The target was an anti-sigma factor antagonist from Cytophagales.

Target sequence: MKITQQSTESTLTLSLDGELDASSSVLLDTELSKPEILNNQKVLIDCRQLNYISSAGLGVFISHLQTFQDAGVKLVFFNMQDKVHNVFEILGLDSLMTIVPSEVEAVAV

Starting nanobody, numbered sequentially along the chain: QLQLVESGGGLVQAGGSLRLSCTASGSSDIMGWFRQGPGKEREFVAYIEEYRGSTYYADSVKGRFTISRDNAKNTLYLQMNSLKSEDTAVYYCAALVDDDYIEIVWGKGTRVTVSS

Every structure and binding outcome here was computed, and none was measured in the lab.

Round 1 made the mutation Ser54Leu in the starting nanobody, the first parent, where the serine rested against the target's Ser63. Think of it as a downgrade to predicted binding. The variant could not be placed on the target with confidence, so there were no contacts to explain the loss, though leucine may have been too bulky.

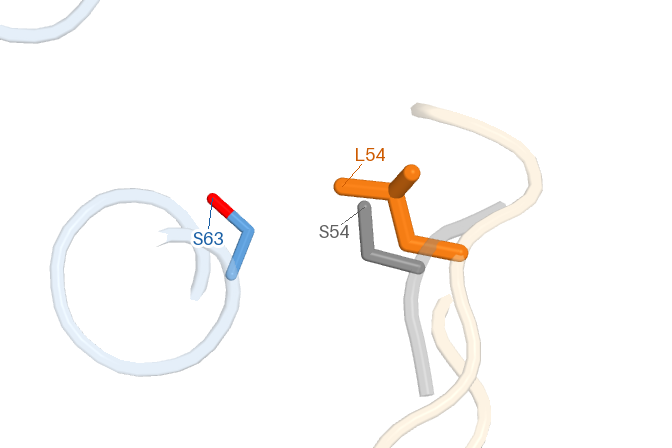
Ser54Leu beside the target's Ser63, with the old side chain in gray, the new one in orange and the target in blue. In every panel, a dashed line is a polar contact in that particular model; only those that persist from model to model count as bonds in the text.

Round 2 tried Tyr56Asn. The tyrosine lay against the target's Leu65, Gln66 and Leu96 and hydrogen-bonded to its Gln69. The modelled interaction suffered. No reliable pose emerged, but a short, polar asparagine would plausibly be a poor cover for those leucines.

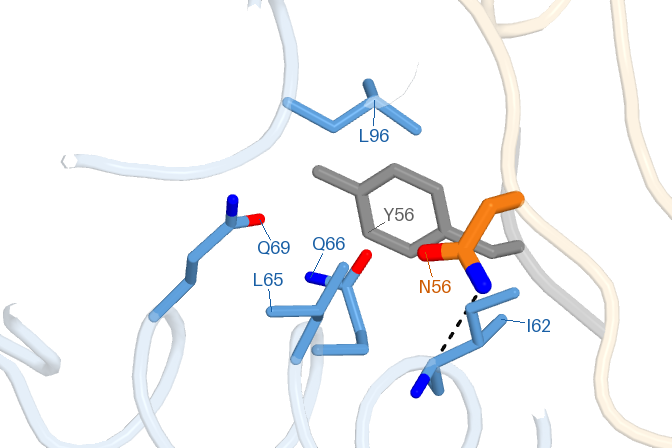
Tyr56Asn with the target's Ile62, Leu65, Gln66, Gln69 and Leu96.

In round 3, Tyr51Phe removed the hydroxyl from a ring that touched the target's Asp29 and Val60. Predicted affinity was seemingly about the same, and the parent stayed. Phenylalanine kept both neighbors, suggesting that the hydroxyl added little.

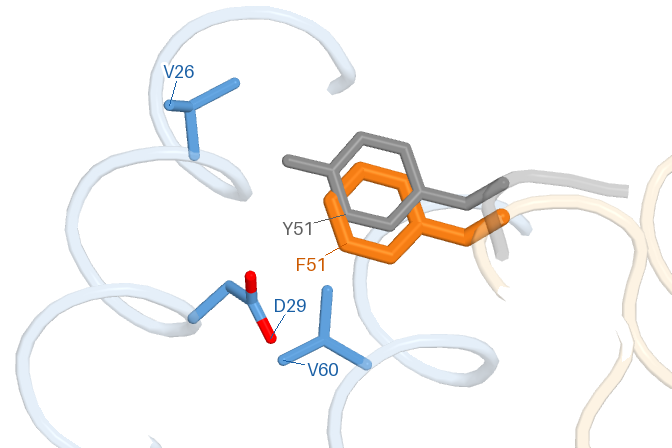
Tyr51Phe with the target's Val26, Asp29 and Val60.

Round 4 brought Asp98Tyr. The aspartate sat against the target's loop residue Ser54 and hydrogen-bonded to the backbone and side chain of neighboring Ser55. Against the target, the variant was predicted to perform worse than the parent. Its placement was uncertain, but a large ring probably could not reproduce the carboxylate's hydrogen bonds.

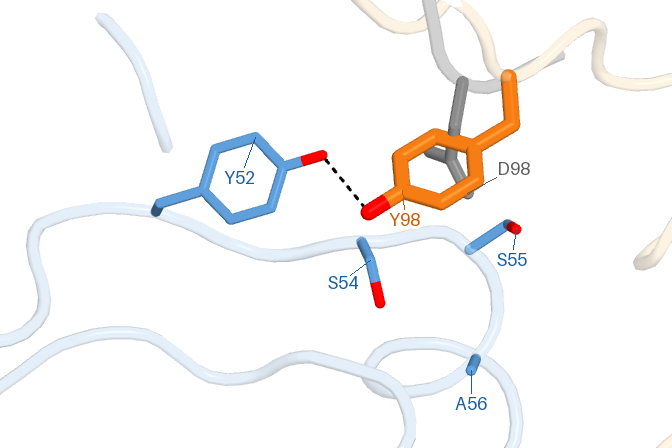
Asp98Tyr with the target's Tyr52, Ser54, Ser55 and Ala56.

Round 5 tested Glu49Val, where the glutamate lay on a target helix at Gly59 and Ser63. With this mutation, the computed association seemed to improve, and the variant became the parent. Valine kept the contact with the target's Gly59 and traded Ser63 for Ile62. A compact hydrocarbon likely suited this surface better than a charge with no partner to offset its burial.

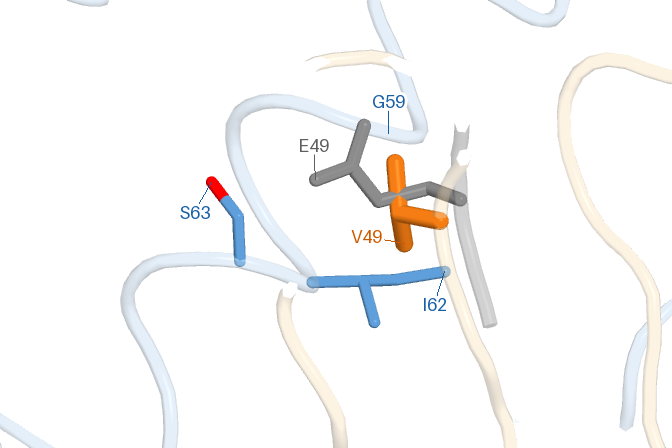
Glu49Val with the target's Gly59, Ile62 and Ser63.

Round 6 tried Asp98Ser. In the new parent, the aspartate touched the target's Ser54 and hydrogen-bonded to its Tyr52 and Ser55. The variant's predicted binding was weaker than the parent's. Serine only grazed the target's Ser55. Taken with the tyrosine result, this suggested that the loop needed aspartate's particular reach and hydrogen-bond acceptors.

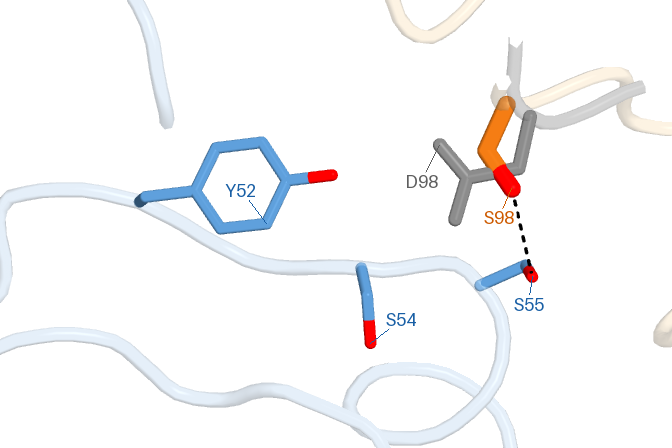
Asp98Ser with the target's Tyr52, Ser54 and Ser55.

Round 7 made Tyr56Leu, replacing a ring that now touched the target's Leu65 and Gln66 and hydrogen-bonded to its Gln69. This counted as a predicted upgrade, and it was carried forward. Leucine settled among the target's Ile62, Leu65 and Leu96. Since the similarly sized asparagine had fared poorly, a nonpolar fit appeared to matter more here than hydrogen bonding.

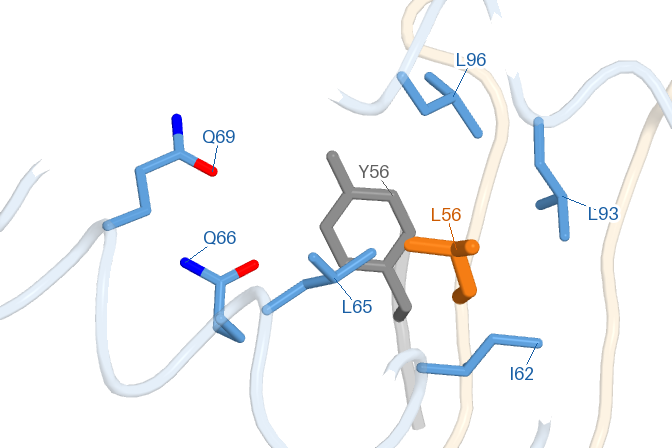
Tyr56Leu with target residues including Ile62, Leu65, Gln69 and Leu96.

In round 8, Ile30Tyr changed a side chain that leaned on the target's Ser55 and Leu58. The predicted interaction suffered. Tyrosine found no stable contact, and hydrogen bonds disappeared between binder Asp29 and target Ser55 and between binder Ser54 and target Ser63. The ring may have fit badly enough to shift other parts of the interface.

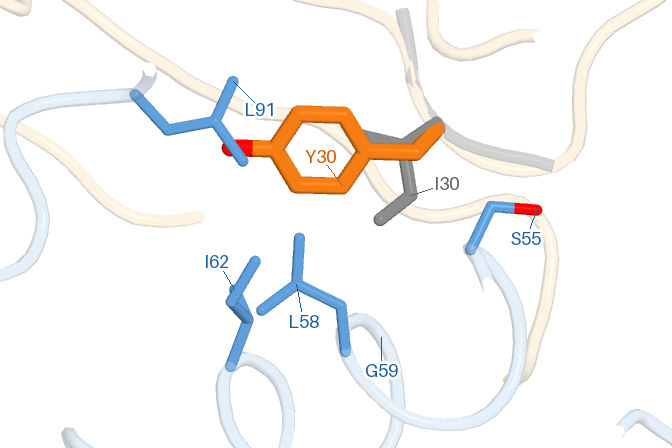
Ile30Tyr with the target's Ser55, Leu58, Gly59, Ile62 and Leu91.

Round 9 tested Ser54Lys. By now the binder's serine both touched and hydrogen-bonded to the target's Ser63. Computed affinity was seemingly lower than the parent's. Lysine still met that residue but made no hydrogen bond to it, and its long, charged side chain was probably hard to accommodate.

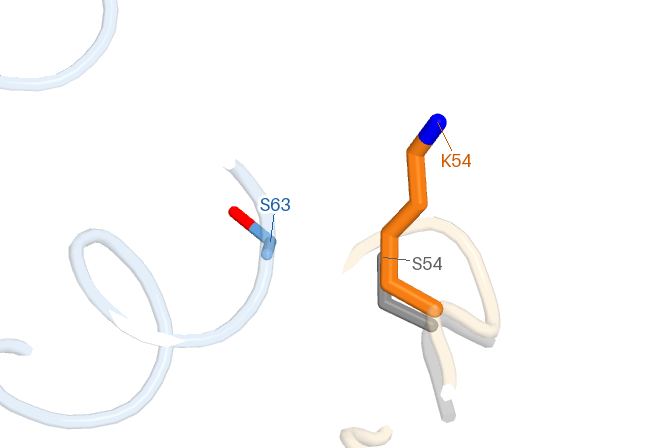
Ser54Lys beside the target's Ser63.

Round 10 made Asp29Gly in the binder, removing a side chain that hydrogen-bonded to the target's Ser55. The variant was predicted to perform on par with the parent and was not kept. Glycine made no lasting contact, so that bond seemed dispensable, perhaps because the binder's Asp98 also engaged the same serine.

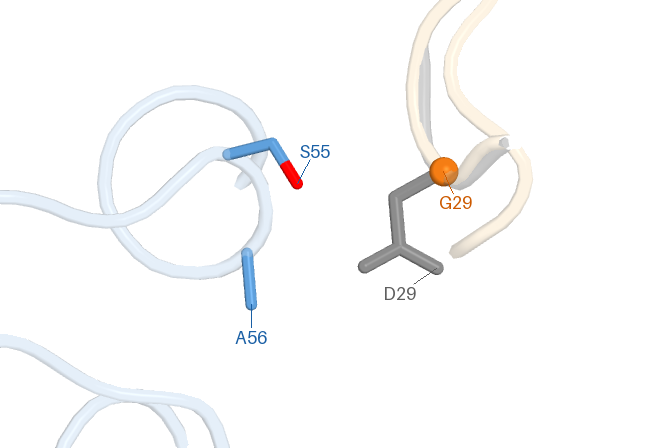
Asp29Gly with the target's Ser55 and Ala56.

Round 11 tried Leu96Gly, at a binder leucine that touched the target's Ser55 and Leu91. The modelled association seemed to hold, and the parent stayed. Glycine lost those contacts, and the hydrogen bond from binder Ser54 to target Ser63 went too. The contacts did not explain why this cost so little.

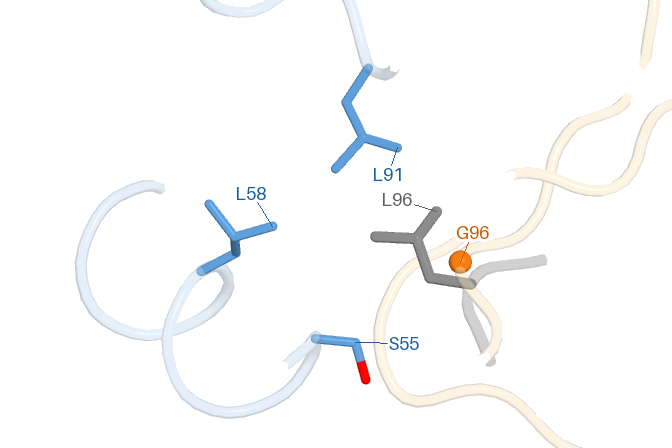
Leu96Gly with the target's Ser55, Leu58 and Leu91.

In round 12, Asp100Leu replaced a residue that only brushed the target's Tyr52. The variant's predicted binding was level with the parent's, and it was set aside. Leucine made equally slight contact, suggesting that this position was too peripheral for the change in chemistry to matter.

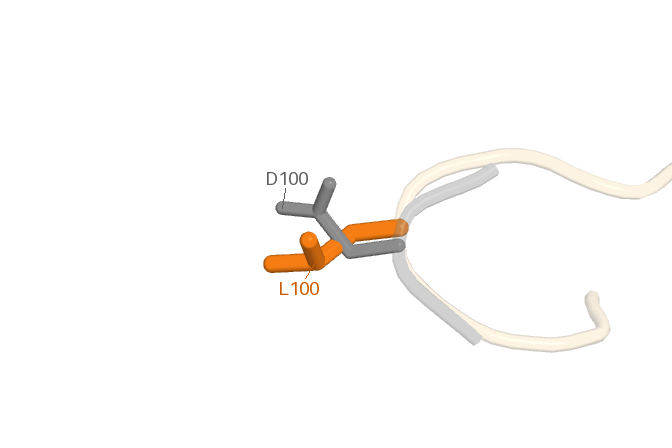
Asp100Leu, with no target residue near enough to be drawn.

Round 13 applied Ser54Leu to the current parent, whose serine hydrogen-bonded to the target's Ser63. Think of this one as a large downgrade to predicted binding. Leucine touched that residue without the bond, and the binder's Leu56 lost contact with the target's Leu65. The same bond had vanished harmlessly in round 11, so bulk was the likelier problem for both leucine and lysine.

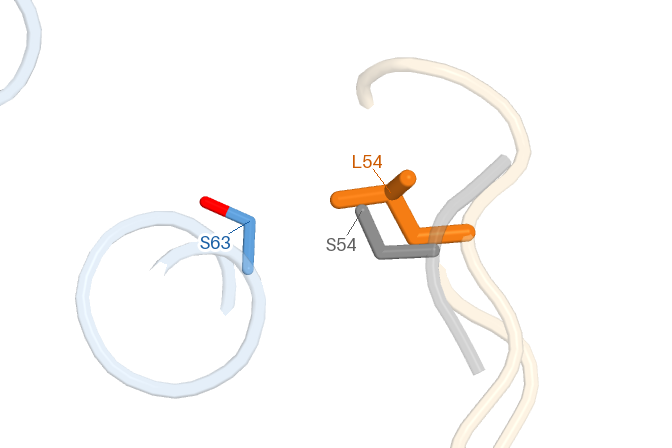
Ser54Leu beside the target's Ser63.

Round 14 tested Arg52Gly, where the arginine formed a salt bridge with the target's Asp29. The computed interaction was essentially unaffected, and the parent stayed. Glycine had no consistent partner, and the binder's Tyr51 also lost its contact and hydrogen bond with that aspartate. These polar pairings may have offered little over contact with water.

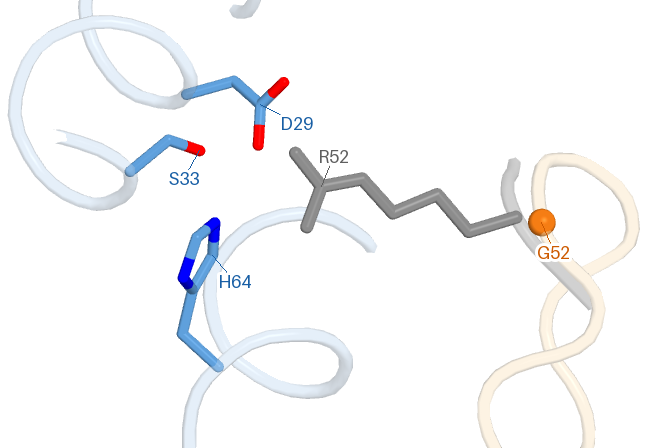
Arg52Gly with the target's Asp29, Ser33 and His64.

In round 15, Ile102Val shortened a side chain lying against the target's Ser54, Ser55 and Val87. Predicted affinity was seemingly unchanged, so isoleucine remained. Valine kept the target's Ser54 and Val87 and met Leu58 in place of Ser55. Either branched, nonpolar residue apparently filled the space adequately.

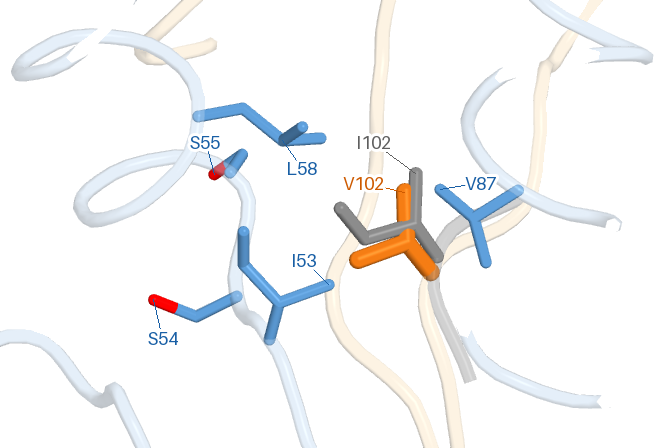
Ile102Val with the target's Ile53, Ser54, Ser55, Leu58 and Val87.

Round 16 made Asp99Gly, at an aspartate that only skimmed the target's Tyr52. The variant was predicted to perform better than the parent and replaced it. Glycine's backbone hydrogen-bonded to that tyrosine, although binder Leu96 lost contact with target Ser55, and binder Ile104 with target Ile90. Glycine's flexibility may have let the binder's loop turn toward its new partner.

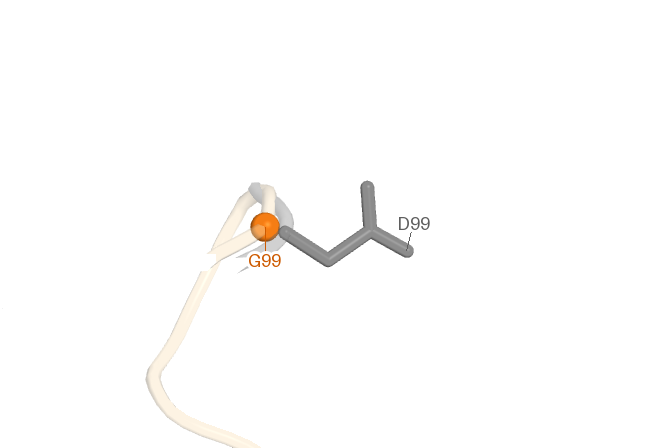
Asp99Gly, with no target residue near enough to be drawn.

Round 17 tried Tyr51Leu, where the tyrosine touched and hydrogen-bonded to the target's Asp29. With this mutation, the predicted association seemed to improve, and it was kept. Leucine rested on the target's Val60. Elsewhere, binder Asp29 gained contact with target Ala56, binder Ile30 reached target Gly59, and binder Arg52 hydrogen-bonded to target His64, while binder Ser54 lost its bond to target Ser63. Since phenylalanine had changed little in an earlier parent, shedding the ring may have let the binder sit more snugly along the helix.

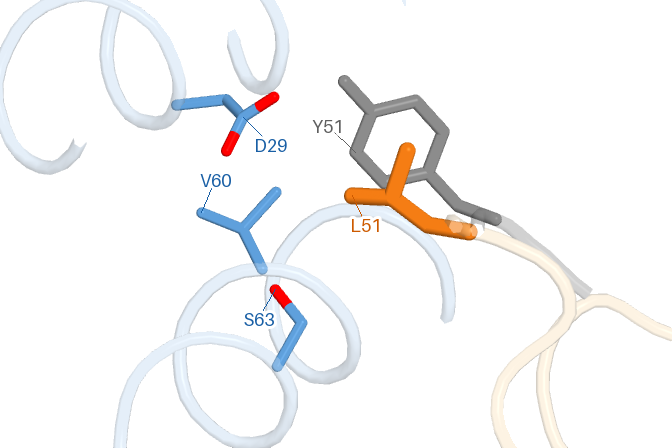
Tyr51Leu with the target's Asp29, Val60 and Ser63.

The best design overall carried Glu49Val, Tyr51Leu, Tyr56Leu and Asp99Gly. It was predicted to bind far better than the starting nanobody, with a confidently modelled interface.

Final sequence: QLQLVESGGGLVQAGGSLRLSCTASGSSDIMGWFRQGPGKEREFVAYIVELRGSTLYADSVKGRFTISRDNAKNTLYLQMNSLKSEDTAVYYCAALVDGDYIEIVWGKGTRVTVSS

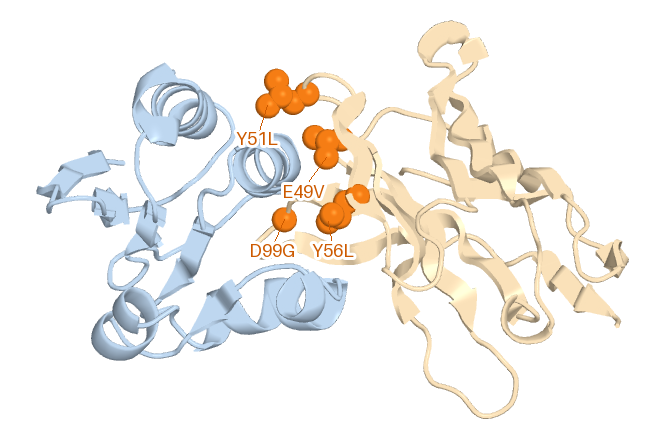
The final complex, with the target in pale blue, the binder in pale orange and the side chains that differ from the start as orange spheres.

Against this target, the predictions favored modestly sized, nonpolar side chains along the helical surface: binder Val49 on target Gly59 and Ile62, binder Leu51 on target Val60, and binder Leu56 among target Ile62, Leu65 and Leu96. Isoleucine suited binder position 30, and isoleucine or valine suited 102. The binder's Phe34, Phe44, Tyr47 and Ile104 covered the target's Leu91, Leu93 and Leu96, though no mutation tested their importance. At the target's loop from Tyr52 to Ser55, the predictions favored hydrogen bonding, supplied by an aspartate at binder position 98 and a glycine backbone at 99.

The predictions disfavored larger residues in place of the binder's Ser54, tyrosine at 30, a short polar residue at 56, and either replacement tried for Asp98. Single mutations at binder positions 29, 52, 96 and 100 made little computed difference, even when they removed a hydrogen bond or salt bridge. The favored binder paired compact hydrophobic residues on the helices with well-placed hydrogen bonds at the loop, and kept its own position 54 small.